Client: How does a binder grip a site where greasy side chains lie beside loops whose backbone needs hydrogen-bond partners? My target is an ester cyclase from Pseudonocardiaceae.

Target sequence: MTGAQLVKHITEKVVNQGDLSIVYDLFASDYVAHKTGMSLPRGPEAFKMSVRQWRDAFPDYRVVIEDVFESGDLVTSRYVAEGTHLGALMGIPPSEKGFKITGTEVHRVADGKVAESWLADDIPRLLSDLGILAPVNTRPGQWT

Starting minibinder, 84 residues: MSSKLKYRFILVDKETGEAYQMDVSAESLAKFLGVDPEELVRKFDEAAKEGDNSPVNLLIEFNNALTGFIGKEFELYVNFKPLN

Predicted starting complex, target first:
């Protein structure tokens, strides 16, 4: 299985179908994901929990990979994701609104497993689509 | 009874300067932070009246969780006086 095939397989089985039984086979034991220079909780178990929580909030969550590029041990995917806010999200009750966002991920593959990921998804747009977050002409000094 | 007090947060993206508004009920915020909603409301009310910074630890915790979830660093601003 190539790195590109591995990323597509994970996307379809784990993310789109919620099959968490294969996560330990496909992710390194020291797996880490990063967002904007931060590290998310490490390891396959933390990843499983995040997928479960995400799918609880968005049971119809679906990712469509539009492009996949492989160079050495790095795999880059570009995707569109959508879902409907039907469960609690970070304690926020479901709005029943839908979202559609784009995202990019880079994965480092080692020994046939995903070892490290860099995530760039448009969560601000997701929250805006759900009516949770709204852009403003803010004056920060007015809020204390 | 009015089911939920709401607090207004302003999130300013540290990289771009883009600003966002998020209105969060006391119940949702307390659930997110794992604290008692009545205690949260009391602490925020005290901060609103006296300019007291007693909820600073809660705001730091909330900002860290938002940063991790959204994947962006924000300056977080809150009006401790609820909207309703």
């Amino acid at each position: 299985m190539t790195g590109a095939q591995l990323v597509k397989h994970i996307t379809e089985k784990v993310v789109n179908q919620g099959d968490l039984s294969i996560v330990y086979d496909l992710f390194a034991s020291d797996y880490v994901a990063h967002k904007t220079g931060m590290s998310l909780p490490r390891g396959p178990e933390a990843f499983k929990m995040s997928v479960r929580q995400w799918r609880d909030a968005f049971p119809d969550y679906r990712v469509v990979i539009e492009d996949v590029f492989e160079s050495g041990d790095l795999v880059t995917s570009r995707y569109v994701a959508e879902g409907t806010h039907l469960g609690a999200l970070m304690g926020i009750p479901p709005s029943e609104k839908g979202f559609k966002i784009t995202g990019t991920e880079v994965h480092r593959v080692a020994d046939g497993k995903v070892a490290e990921s860099w995530l760039a998804d448009d969560i601000p747009r997701l929250l805006s689509d759900l009516g949770i977050l709204a852009p403003v002409n803010t004056r920060p000094g007015q809020w204390t | 009874m009015s089911s939920k007090l709401k607090y207004r947060f302003i999130l300013v993206d540290k990289e771009t300067g883009e600003a966002y508004q998020m209105d969060v009920s006391a119940e949702s915020l307390a659930k997110f932070l794992g604290v008692d909603p009545e205690e949260l409301v009391r602490k925020f009310d005290e901060a609103a009246k006296e300019g007291d910074n007693s909820p600073v630890n809660l705001l730091i915790e909330f900002n860290n969780a938002l940063t991790g979830f959204i994947g962006k660093e924000f300056e977080l601003y809150v009006n401790f006086k609820p909207l309703n």

Consultant: It has to supply both kinds of chemistry. The binder's second strand pairs backbone to backbone with target A134 and V136, while F69 on its third helix sits among target W54, L89, M90, I123 and L127. Every structure here, and every gain, loss or tie, is computed rather than measured. Each variant is built on the incumbent, the best design so far, and judged against it.

Client: If we make M22F+S28E+I70E, do we lose affinity?

Consultant: Yes, predicted affinity falls sharply, and no reliable pose remains. In the incumbent, M22 touches target I132 and L133, S28 hydrogen-bonds to target G91, and I70 rests on target I123, P124 and L127. Burying a charge at 70 is plausibly costly, but any of the three could be responsible.

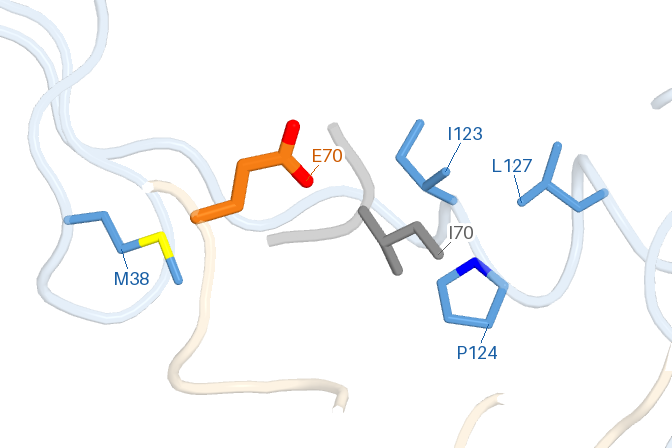
I70E laid onto the earlier pose near target M38, I123, P124 and L127, with the old side chain gray, the new orange and target residues blue. The close-ups each come from a single predicted structure, whose polar contacts are dashed; a bond that most other predictions lack is treated as absent in the text.

Client: How would you characterise the impact of N63L on the bound state?

Consultant: It is predicted to be stabilised, making this the incumbent. Neither side chain at this third-helix position steadily touches the target, but binder L66 now meets target M90. Leucine may help indirectly by settling the helix.

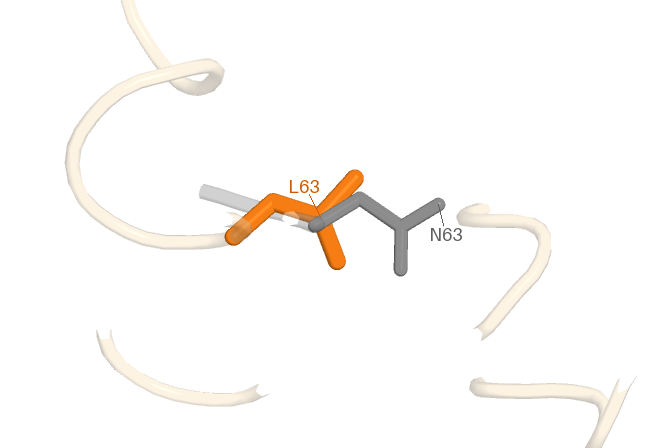
N63L, with no target residue close enough to draw.

Client: True or false: A19V+G68I+G71Q would boost affinity.

Consultant: False; predicted affinity drops steeply, with no trustworthy placement. Binder A19 pairs with the backbone of target V136, and both glycines skim the target loop around K35. Larger residues may crowd these close approaches, though their effects cannot be separated.

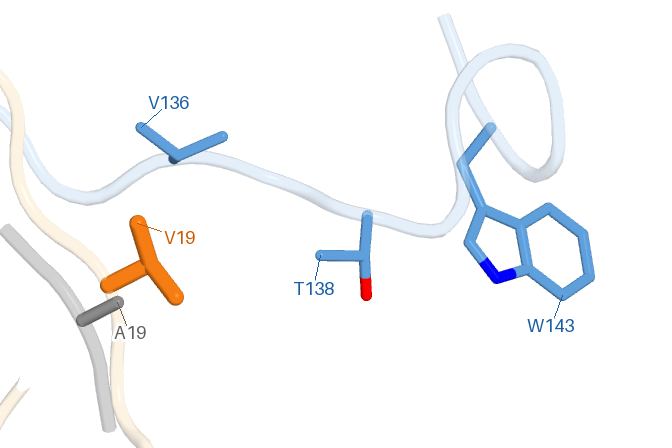
A19V beside target V136, T138 and W143.

Client: Could D52A+E73P give the binder a tighter hold?

Consultant: No, a much looser hold is predicted. Neither loop residue has a steady target partner beforehand, and afterwards the proline merely grazes target T36. The contacts do not explain the loss.

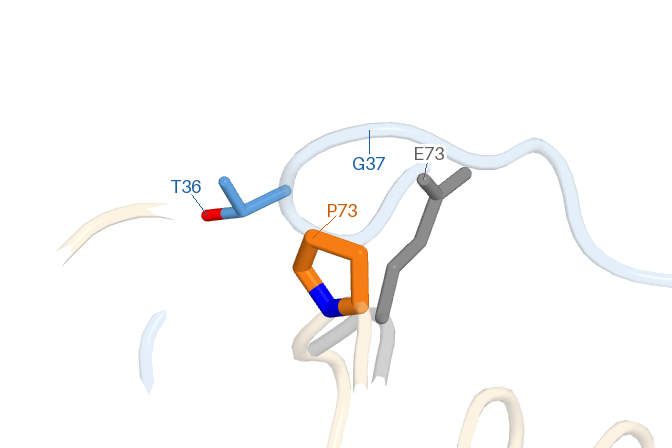
E73P beside target T36 and G37.

Client: Do we lose affinity with L11K+F32M?

Consultant: Yes, the computed loss is large and the pose becomes uncertain. L11, on the binder's first strand, brushes target L133, and F32, on its first helix, lies against target M90. Either the new charge or the missing ring could upset hydrophobic packing.

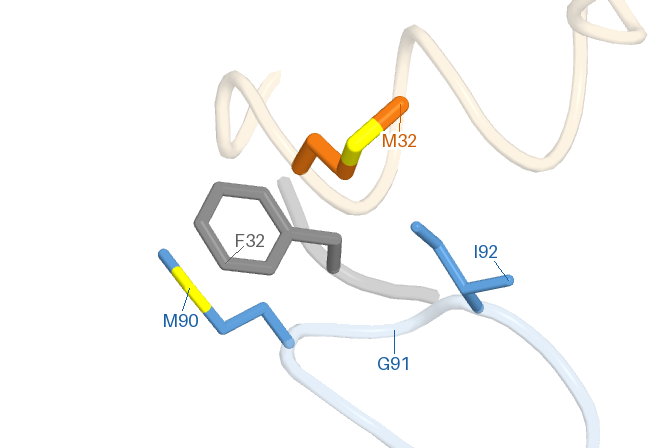
F32M beside target M90, G91 and I92.

Client: What does K72S do to the bound state?

Consultant: The modelled bound state is destabilised. This binder loop lysine leans on target P124, whereas serine only skims target T36. Binder F62 gains target M90, but binder I70 loses target I123. A long side chain seems useful at 72.

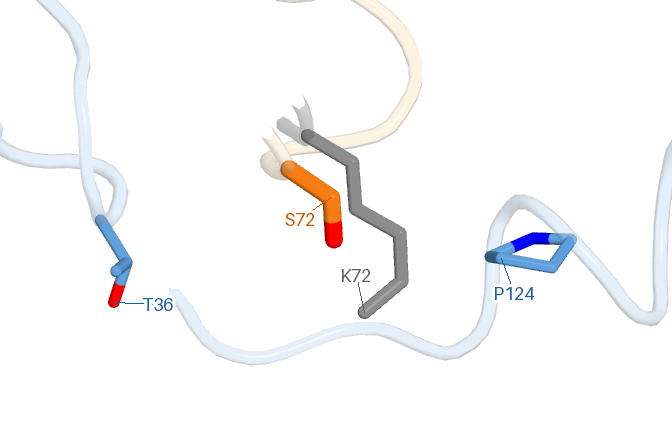
K72S beside target T36 and P124.

Client: True or false: G17M+T67F would raise affinity.

Consultant: False; predicted affinity stays about level, so the incumbent stands. Methionine on the second strand reaches target P140, but phenylalanine makes less contact with target M38 than threonine does, and binder I70 loses target I123. These changes may cancel.

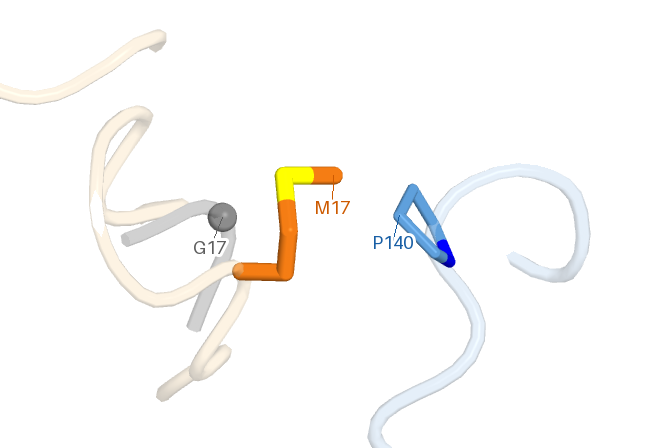
G17M beside target P140.

Client: Could S28T tighten the hold?

Consultant: No, the expected hold stays similar, and the variant is set aside. This first-helix position swaps a hydrogen bond to the backbone of target G91 for packing against target G91 and I92, apparently an even trade.

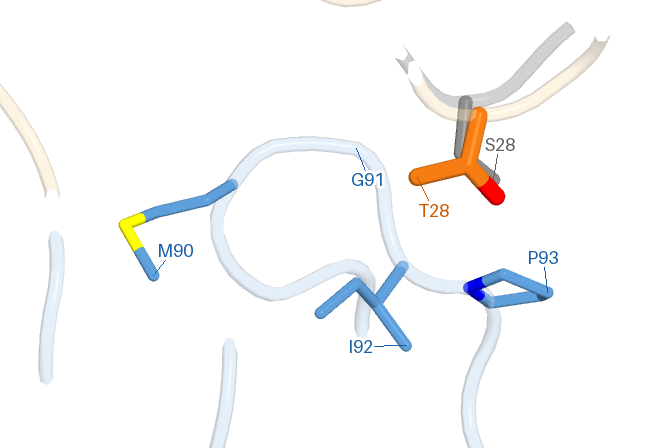
S28T beside target M90, G91, I92 and P93.

Client: If we make G68N+E73P, does affinity suffer?

Consultant: No, we gain predicted affinity, and both join N63L in the incumbent. The new residues lightly touch the target loop spanning T36 to P41, and binder A65 gains target M90. E73P also appears in the losing pair with D52A, so its company seems to matter, but neither substitution earns sole credit.

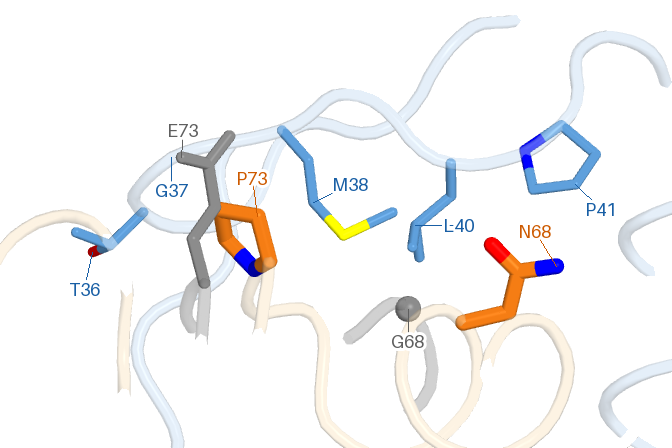
G68N+E73P beside target T36, G37, M38, L40 and P41.

Client: How does G71L affect the bound state?

Consultant: It is strongly destabilised in the prediction, leaving no dependable pose. This glycine, just past the third helix, lies close to target K35, T36 and M38. Leucine probably lacks room, or cannot adopt a backbone shape that glycine allows.

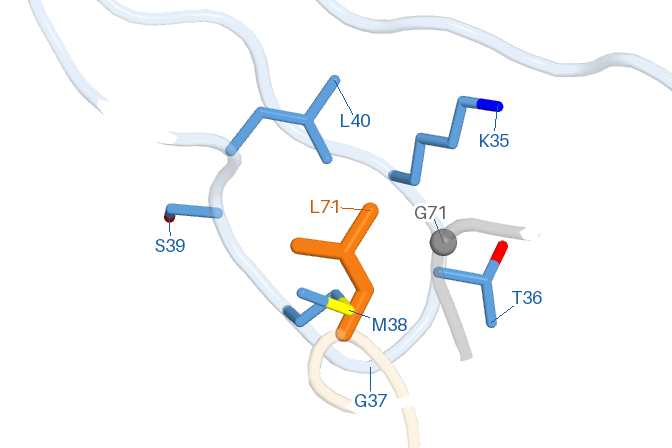
G71L laid onto the earlier pose, beside target K35 through L40.

Client: True or false: Y20W+N53T would improve affinity.

Consultant: False; computed affinity hardly moves, and neither is kept. Tryptophan retains tyrosine's contacts with target P124, L133 and A134 and adds P135, while binder position 53 has no steady partner either way. Tyrosine seems to cover this patch adequately.

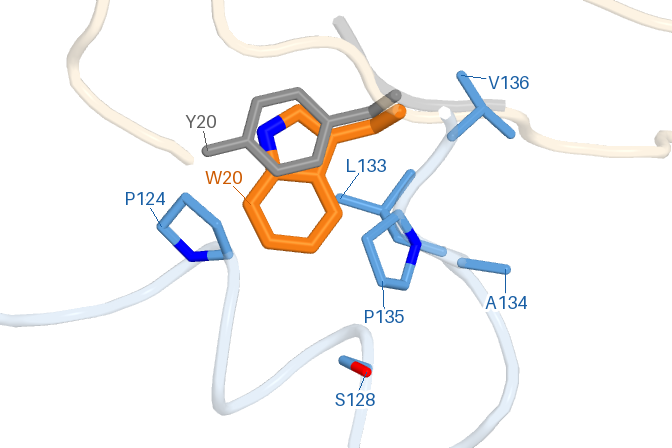
Y20W beside target P124, L133, A134 and P135.

Client: Could F62I give a firmer grip?

Consultant: No, the predicted grip is far looser, with no convincing pose. Binder F62 only grazes target M90, so direct contact explains little. Its ring may instead support the third helix within the binder's own fold.

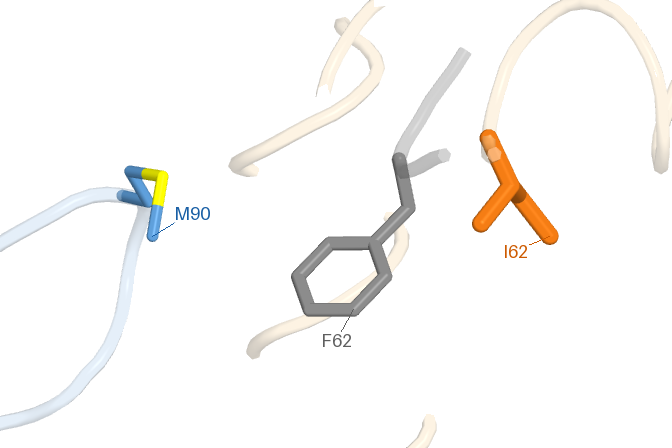
F62I beside target M90.

Client: Does Q21Y cost us affinity?

Consultant: No, predicted affinity is kept, though the incumbent stays. Side-chain packing shifts from target W143 to A134 and V136. The hydrogen bond to target A134 survives, presumably because it uses only backbone atoms.

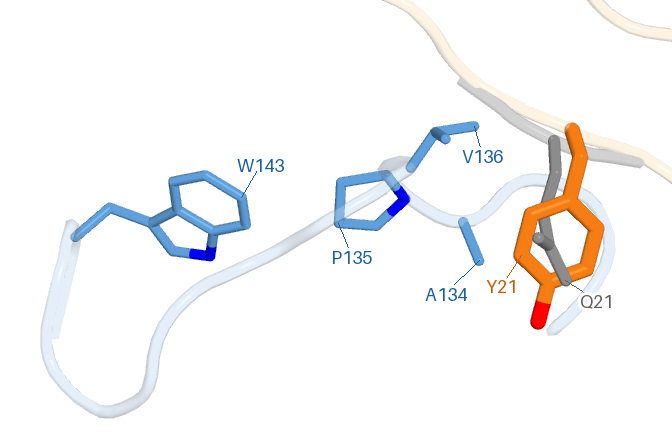
Q21Y beside target A134, P135, V136 and W143.

Client: How would you describe the bound state after N68F?

Consultant: It is predicted to be less stable. Phenylalanine presses against target M38, L40 and P41, which asparagine only brushes, so more contact does not guarantee improvement. A rigid ring may suit this loop poorly, but the contacts leave the cause open.

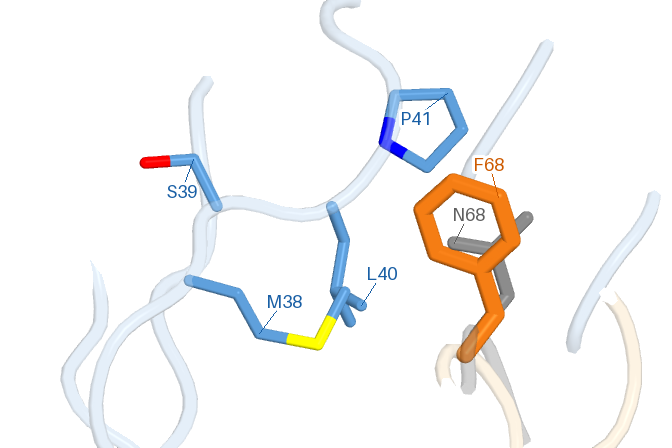
N68F beside target M38, S39, L40 and P41.

Client: True or false: A19L would boost affinity.

Consultant: False; modelled affinity goes down. Leucine keeps the backbone bond and packing with target V136 and also reaches target T138. No lost contact explains this; perhaps bulk sits awkwardly beside the paired backbones.

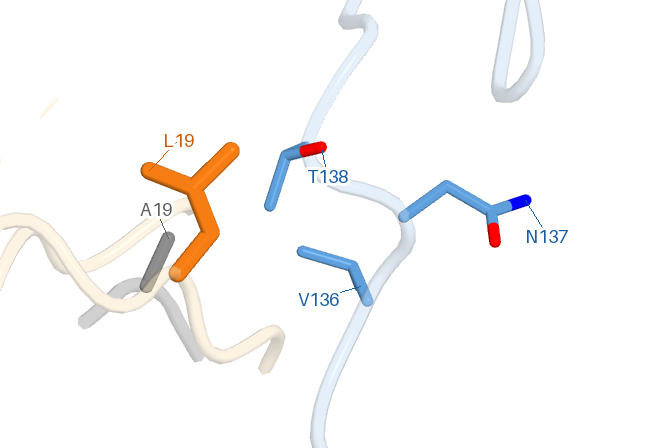
A19L beside target V136, N137 and T138.

Client: Could A65M+F69W strengthen the hold?

Consultant: No, a far weaker hold is predicted, and the binder has no credible placement. Binder A65 touches target M90, and binder F69 already occupies the hydrophobic pocket around target W54. Enlarging both may overfill the space, though neither is tested alone.

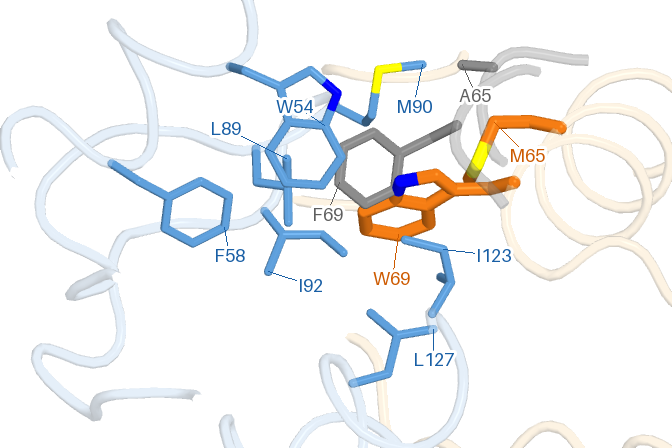
A65M+F69W beside target W54, F58, L89, M90, I123 and L127.

Client: If we make S28T+I60Q, do we lose affinity?

Consultant: No, predicted affinity rises, and both enter the incumbent. Threonine again trades the hydrogen bond for packing on target G91 and I92. Since S28T alone is neutral in an earlier background, I60Q or the combination may be responsible. Position 60, on the third helix, has no steady target contact before or after, so the mechanism is unclear.

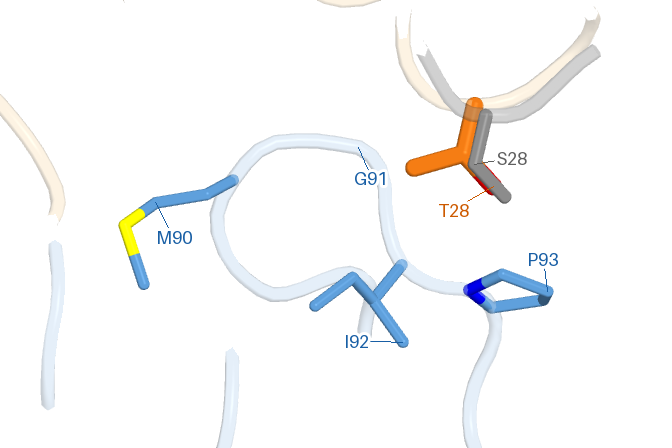
S28T near target M90, G91, I92 and P93.

Client: What is the impact of T67S+N68M+K72R on the bound state?

Consultant: The modelled bound state is stabilised, and all three are kept. Arginine gives up lysine's contact with target P124, hydrogen-bonds to the backbone and side chain of target T36, and rests on target G37. Binder G71 gains a backbone bond to that same glycine. Serine eases off target M38, while methionine maintains contact with target P41. The new hydrogen bonds are a plausible cause, though no substitution is isolated.

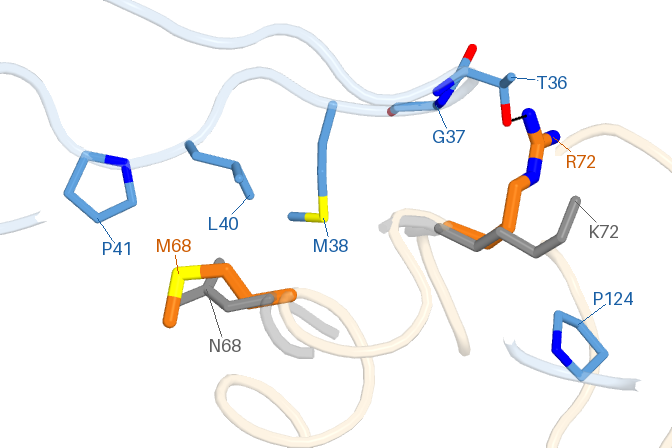
N68M+K72R beside target T36, G37, M38, L40, P41 and P124.

Client: Which design comes out best overall?

Consultant: That one, carrying S28T+I60Q+N63L+T67S+G68M+K72R+E73P relative to the start. It is predicted to bind far better than the starting design, with a confidently modelled interface.

Final sequence: MSSKLKYRFILVDKETGEAYQMDVSAETLAKFLGVDPEELVRKFDEAAKEGDNSPVNLLQEFLNALSMFIGRPFELYVNFKPLN

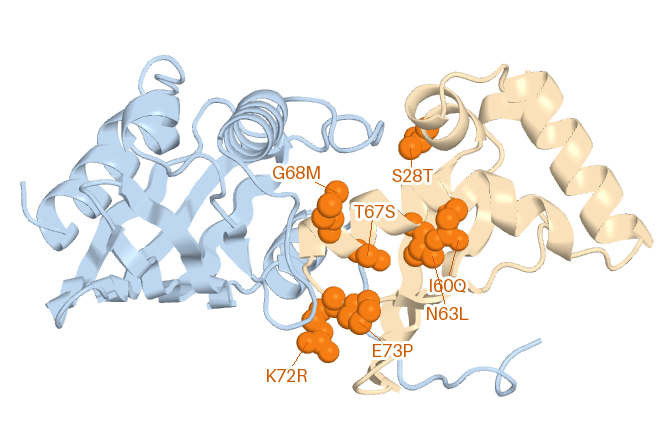
The final complex, with the target pale blue, the binder pale orange and side chains that differ from the start as orange spheres.

Client: So what does this target want from a binder?

Consultant: The predictions favor a hydrophobic centre with hydrogen bonds at its edges. Binder F69 fills the pocket around target W54, and binder I70 covers target I123, P124 and L127. Binder F32, A65 and L66 surround target M90, with binder M22 and T28 against target I92.

At one edge, binder positions 19 and 21 pair with the backbone of target V136 and A134. Small alanine is favored at 19, tyrosine or tryptophan serves at 20, and glutamine or tyrosine at 21. At the other, glycine at 71 and a long hydrogen-bond donor, arginine, at 72 engage target T36 and G37. Binder F62 and L63 are favored despite little direct contact.

The predictions disfavor leucine at 19 or 71, isoleucine at 62, phenylalanine at 68 and serine at 72. Charge at 11 or 70 and extra bulk at 65 or 69 also look risky, although that evidence comes only from combined substitutions.